Biochemist: What is the target, and where is the site?

Structural biologist: It is a macro domain-containing protein, possibly just one domain of it. The site is a helical stretch and its neighbouring loops. Every structure and outcome here is computed, and none is measured.

Biochemist: The target sequence is: MIHTVYGNMVEAIAENDLYGRREFYVHGCNAQGAMGRGIAGEFRREYPTVWKDYRRAYLLQGLKVGDVISVELSDSWGIVFNAITQEFYGADKNVVYVDYDGLRKCFKKINKMILNWNTEFPEVVYDKVLNFPLIGAGLANGDWNIIEKIIDDEIDNSIEKVLWKLP

The starting minibinder is: KKTKDEILDLMAELHDKAMKANMSPEAEKKLRKLIREFNKAEDPEEREEIKNEFLKVVKQVYKNAGGSGDGDDDFDDDFFDFDF

Structure prediction before any mutation:
Amino acid sequence: MIHTVYGNMVEAIAENDLYGRREFYVHGCNAQGAMGRGIAGEFRREYPTVWKDYRRAYLLQGLKVGDVISVELSDSWGIVFNAITQEFYGADKNVVYVDYDGLRKCFKKINKMILNWNTEFPEVVYDKVLNFPLIGAGLANGDWNIIEKIIDDEIDNSIEKVLWKLP
Amino acid sequence: KKTKDEILDLMAELHDKAMKANMSPEAEKKLRKLIREFNKAEDPEEREEIKNEFLKVVKQVYKNAGGSGDGDDDFDDDFFDFDF
């Protein structure tokens, strides 16, 4: 079951850390190595390590739709998943940029990573909470009904799912 | 003195800035190749040579984007740290 909250997800990371909550966050990325618009741009500005790891992956290996680049924030404030949910980016309202099969692959990988994280990296224990915006449905013009079902199908019920909407 | 990782981060940022300056596809591919070669090189002297070649390509991209000028900017590591 996906729980909806109203607020800015990127700002919530610092607030959650203040209350001792160490959680997981995902946002959509393209395969072209650009991170400048929407919530991806906010992540780049507020958490430069998210940008740096994404750029390194692009420049050193290239990116494929379905890839996920996990980034542990400084002082273990949270884990951010750069999910490669689309090949290209743009502003054409007649183009659906999100790749639904790629998005599904991303969430399969994210599910496995969350379920195994505390066992593989026991130094810091993370709460099994996955926070996401309307991933794939904003600037990427995807159908949220499709994306919501993919997320609900692919993320195990033991993981709390939190959708962030701006007020 | 910057570590290997810090230099990779700077190379990544310079590549991004060069993309915004409309660098040619050939220059873009060369910059990516040099970044990969820098990452793979184990010899610090080899890494320095690759970094210098990378900075030469970046300088040429900005020179082409800035138009024709006869002024030649001296280009060294301390000066060309994004605040070039």

Each trial modifies the best design so far, the template. How would binding shift with A12I/E28D/R32Q/R36Q?

Structural biologist: It is predicted to strengthen, so this becomes the template. The start has no reliable pose. Now Ile12, in the binder's first helix, rests against target Arg56 and Leu59. In its second helix, Gln32 contacts that leucine, Gln36 hydrogen-bonds to the leucine's backbone, and Asp28 has no stable partner. Losing two arginines may help beside an arginine-bearing site, but no substitution can be credited alone.

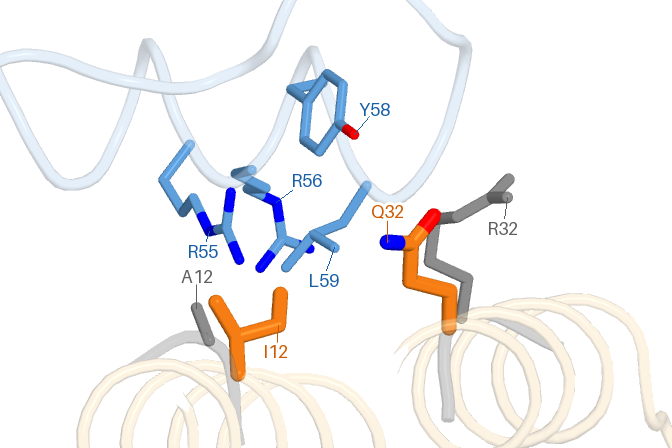
A12I and R32Q near target Arg55, Arg56, Tyr58 and Leu59, with old side chains gray, new ones orange and target residues blue. Throughout, dashed lines are the polar contacts of just the one model drawn; some don't hold up in repeat predictions, and the text doesn't count them.

Biochemist: Is D9A bad news for binding?

Structural biologist: Yes, predicted binding suffers. Binder Asp9, in the first helix, forms a salt bridge with target Arg56. Alanine cannot, and the pose becomes uncertain, suggesting that this charge pair helps position the helix.

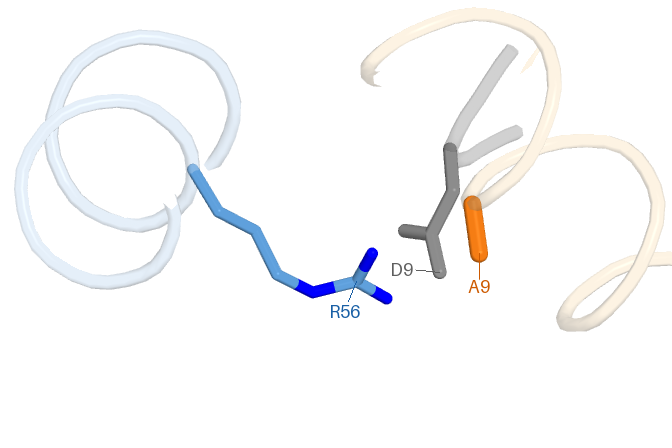
D9A beside target Arg56.

Biochemist: Does I35Q tend to improve or spoil binding?

Structural biologist: It spoils predicted binding badly, leaving no dependable pose. Binder Ile35, in the second helix, only grazes target Leu59 and Leu60. A polar amide may suit those leucines poorly, or disturb the binder's own packing.

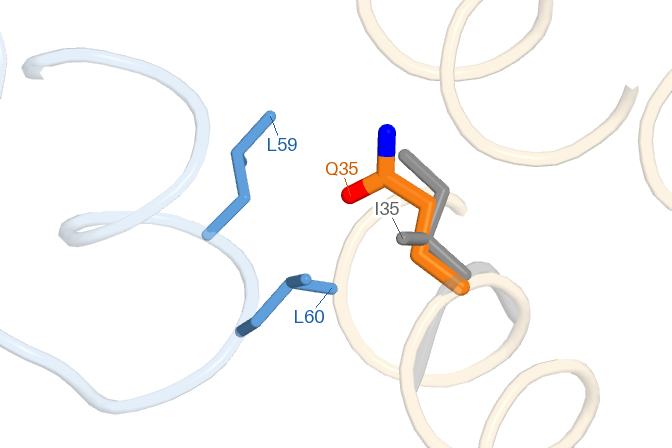
I35Q laid onto the template's pose, near target Leu59 and Leu60.

Biochemist: How would binding respond to L8K?

Structural biologist: It would likely weaken sharply. Leu8, in the binder's first helix, lies against target Leu60, whereas the lysine variant finds no convincing placement. Putting a charge into a greasy contact is presumably costly.

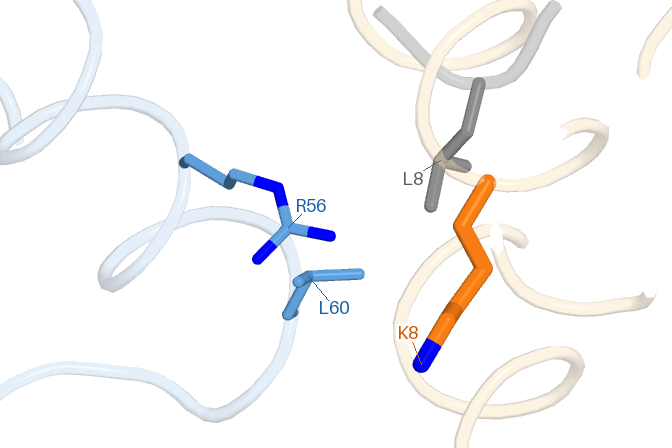
L8K near target Arg56 and Leu60.

Biochemist: Is H15A bad news?

Structural biologist: No, predicted binding rises greatly, and we keep it. His15, in the binder's first helix, just brushes target Arg55 and Leu59, while alanine settles against Leu59. The pose shifts: binder Gln32 gains contact with target Tyr58 and a hydrogen bond to its backbone, and binder Gln36 reaches target Leu60. The smaller side chain seems to permit a closer fit.

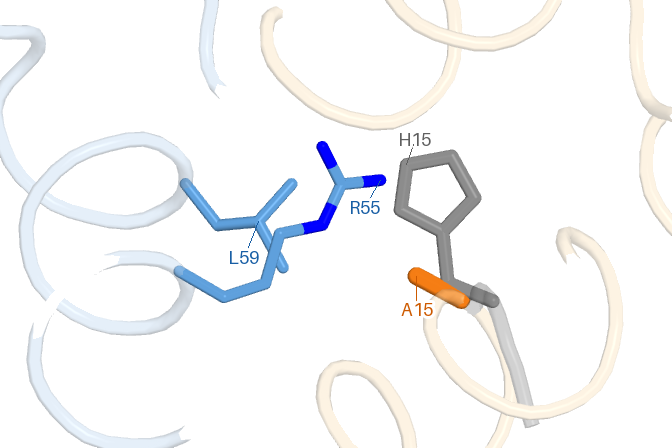
H15A beside target Arg55 and Leu59.

Biochemist: Does K29L improve or spoil things?

Structural biologist: It heavily spoils predicted binding. Lys29, in the binder's second helix, hydrogen-bonds to the target's Gln32, a loop residue. Leucine has no donor on its side chain, which may explain why the pose is no longer well defined.

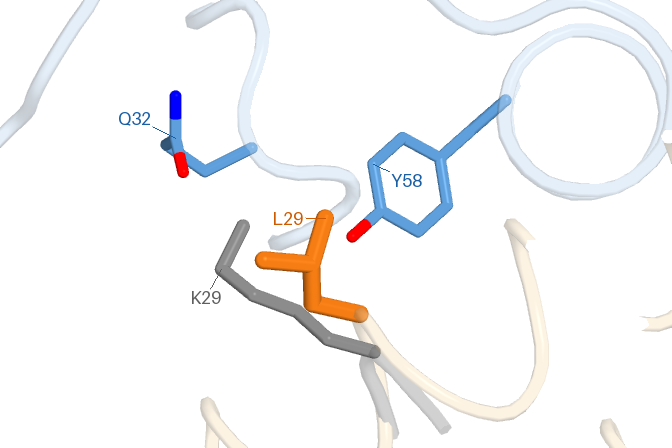
K29L near target Gln32 and Tyr58.

Biochemist: What would L8V/I12V/A15Q/K29M do?

Structural biologist: Binding would probably fall steeply, with no trustworthy pose. The valines shorten binder Leu8 and Ile12, which between them cover target Arg56, Leu59 and Leu60. Glutamine adds bulk where binder Ala15 meets target Leu59, and methionine gives up the hydrogen bond to target Gln32. Any of these could contribute.

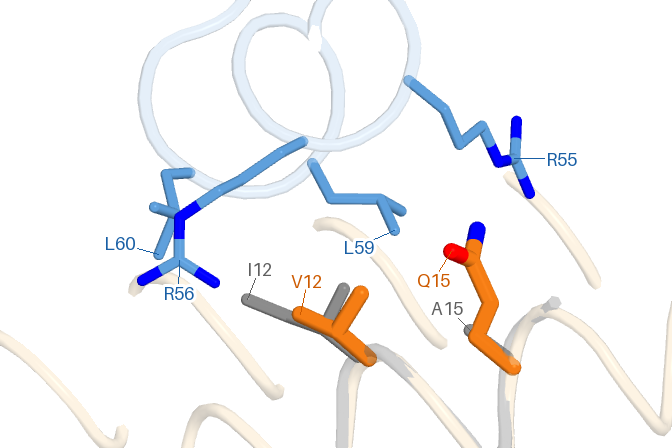
I12V and A15Q laid onto the template's pose, near target Arg55, Arg56, Leu59 and Leu60.

Biochemist: Is D28L bad news for binding?

Structural biologist: Yes, a large loss is predicted. In the current template, Asp28 on the binder's second helix forms a salt bridge with target Arg55. Leucine leaves the placement unresolved, plausibly because it cannot balance that charge.

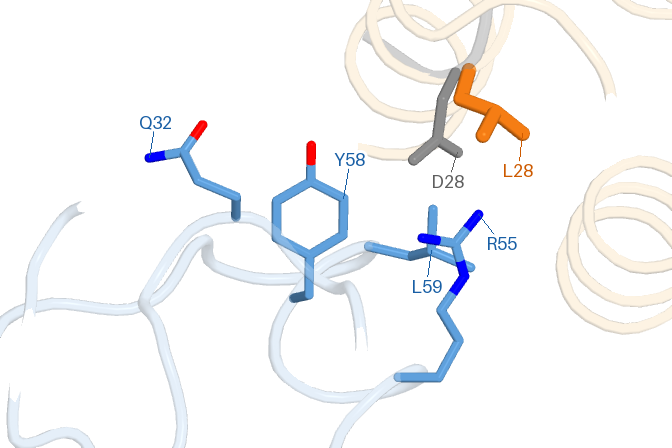
D28L laid onto the template's pose, near target Gln32, Arg55, Tyr58 and Leu59.

Biochemist: Does M19G help or hurt?

Structural biologist: It hurts predicted binding severely. Met19, in the binder's first helix, leans on target Trp51. Glycine makes no lasting contact, and the pose moves. Uncovering the tryptophan ring is a likely cost, and glycine may also loosen the helix.

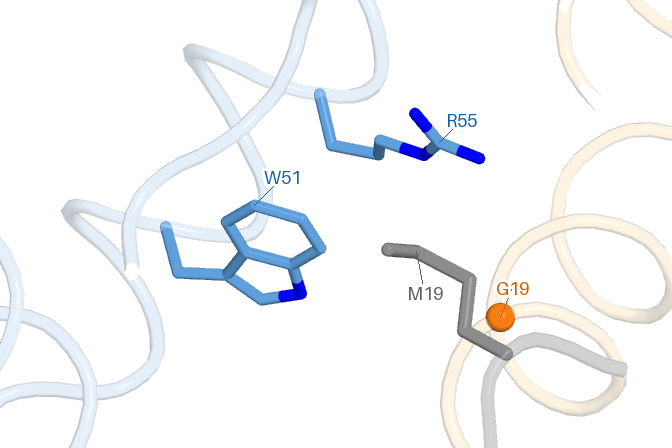
M19G near target Trp51 and Arg55.

Biochemist: How would binding shift with Q36K?

Structural biologist: It would likely weaken a great deal. Gln36, in the binder's second helix, sits against target Leu60, and with lysine there is no credible pose. A positive charge may be unwelcome beside that leucine.

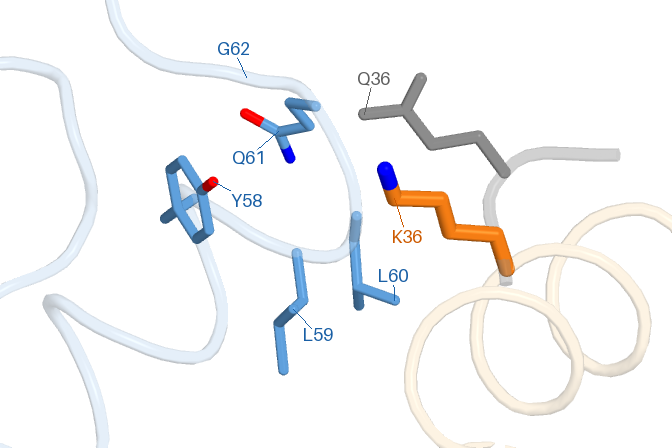
Q36K near target Leu59, Leu60 and Gln61.

Biochemist: Is I35V bad news?

Structural biologist: No, it is predicted to be about neutral, so the template stays. Binder Ile35 now contacts target Leu59, and valine touches both Leu59 and Leu60 in a shifted pose. Given the glutamine result, nonpolar character seems to matter more here than exact size.

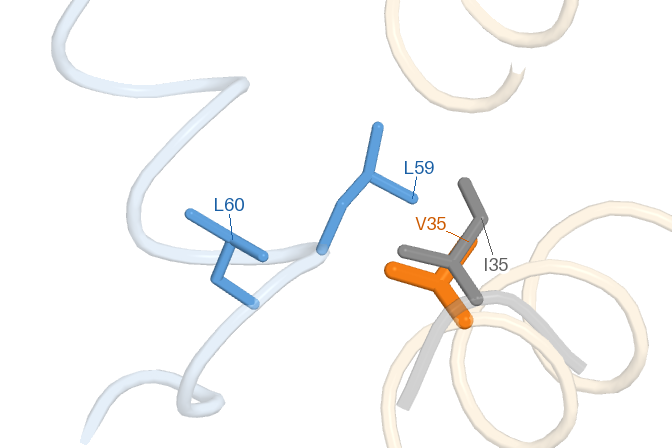
I35V beside target Leu59 and Leu60.

Biochemist: Does Q36F improve or spoil binding?

Structural biologist: It seems to do neither in the predictions, and we keep the glutamine. The pose adjusts, and binder position 36 trades contact with target Leu60 for target Gln61. There is apparently room for a large neutral group, which supports charge as lysine's problem.

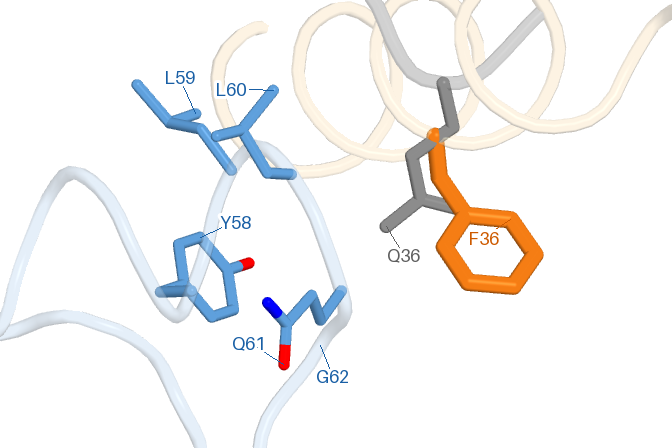
Q36F near target Leu59, Leu60 and Gln61.

Biochemist: How would binding respond to K20E?

Structural biologist: It would probably strengthen, and this joins the template. Neither lysine nor glutamate at this spot on the binder's first helix makes a persistent target contact, though binder Ala15 gains a backbone hydrogen bond to target Arg55. Direct contacts at position 20 don't explain the gain; longer-range attraction to the target's arginines might.

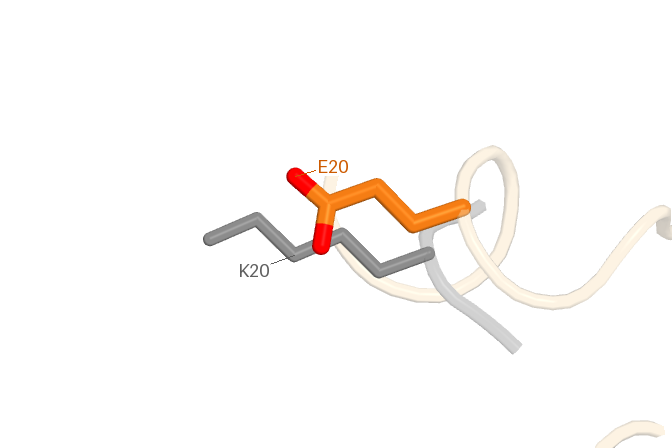
K20E, with no target residue close enough to be drawn.

Biochemist: Is I12V/A15L/M19D/I35V bad news?

Structural biologist: Yes, predicted binding drops far. Binder Val12 loses target Leu59, Leu15 trades that leucine and the backbone hydrogen bond for packing against target Arg55, and Val35 only skims target Leu59 and Leu60. Binder Asp19 abandons target Trp51 for salt bridges with Arg44 and Arg55.

Binder Asn39 gains a hydrogen bond to the target's Leu60 backbone, but binder Lys29 and Gln32 lose their links to target Gln32 and Tyr58, respectively. The new polar contacts apparently cannot make up for these losses. I35V alone looked neutral earlier, but the other substitutions cannot be separated.

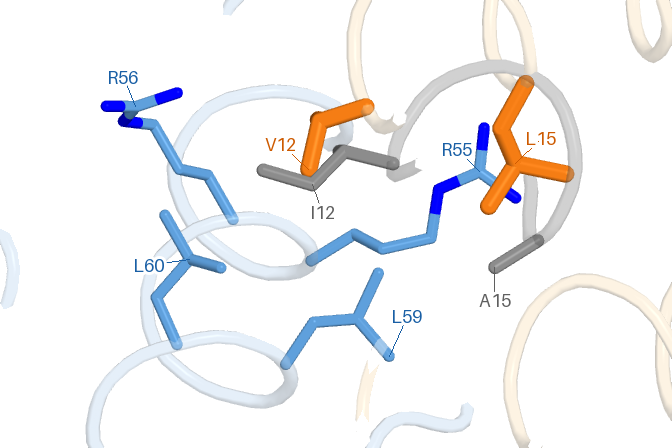
I12V and A15L near target Arg55, Arg56, Leu59 and Leu60.

Biochemist: Does D16T tend to improve or spoil binding?

Structural biologist: It improves predicted binding and is carried forward. Asp16, in the binder's first helix, has a salt bridge to target Arg55, while threonine nestles against Trp51 and Arg55. Binder Met19 also reaches target Ala34, and binder Glu20 now touches and hydrogen-bonds to target Trp51. Threonine's methyl group may suit the ring better, with binder Asp28 available to pair with the arginine.

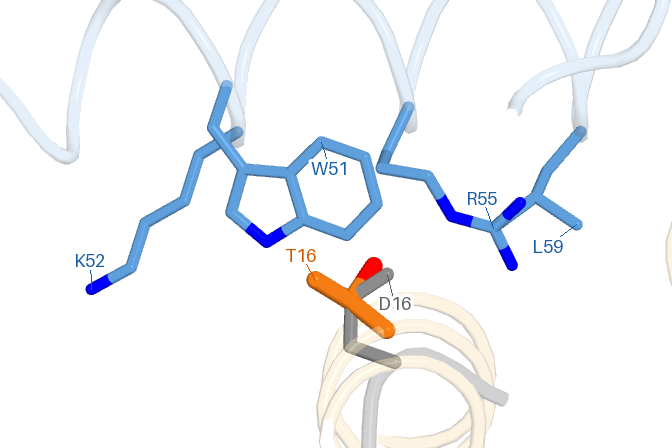
D16T near target Trp51, Lys52, Arg55 and Leu59.

Biochemist: How would binding shift with E37Q?

Structural biologist: It would probably stay about level, so the template stands. Neither side chain at this position in the binder's second helix engages the target steadily, so the charge seems to matter little.

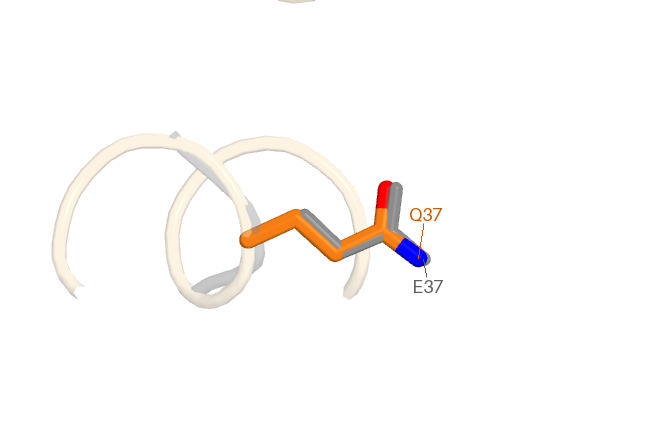
E37Q, with no target residue near enough to be drawn.

Biochemist: Which design comes out best overall?

Structural biologist: The one carrying A12I/H15A/D16T/K20E/E28D/R32Q/R36Q. It is predicted to bind far better than the start, with a confidently modelled interface.

Its sequence is: KKTKDEILDLMIELATKAMEANMSPEADKKLQKLIQEFNKAEDPEEREEIKNEFLKVVKQVYKNAGGSGDGDDDFDDDFFDFDF

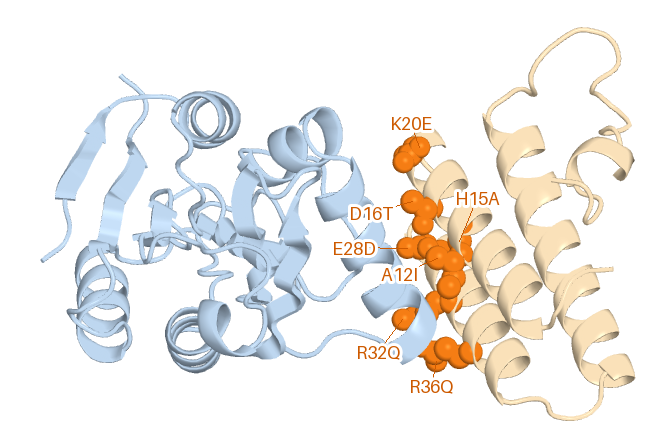
The final complex, with the target pale blue, the binder pale orange and side chains that differ from the start as orange spheres.

Biochemist: So what does this target want from a binder?

Structural biologist: The predictions favor nonpolar cover for target Leu59 and Leu60, from binder Leu8, Ile12, a small Ala15, and isoleucine or valine at 35. Around target Trp51, they favor binder Thr16 and Met19 for packing, with Glu20 adding a hydrogen bond.

They also favor acidic partners for the target's arginines: binder Asp9 for Arg56 and Asp28 for Arg55. Binder Lys29 supplies a hydrogen bond to target Gln32, while binder Gln32 and Gln36 bond to the target backbone at Tyr58 and Leu59, though phenylalanine serves about as well at 36.

On the binder, they argue against lysine at 8, 20 or 36, glutamine at 35, histidine at 15, glycine at 19, and nonpolar replacements at 9, 28 or 29. Nor is every salt bridge worth keeping: at 16, a small neutral side chain that packs against the target is predicted to do better.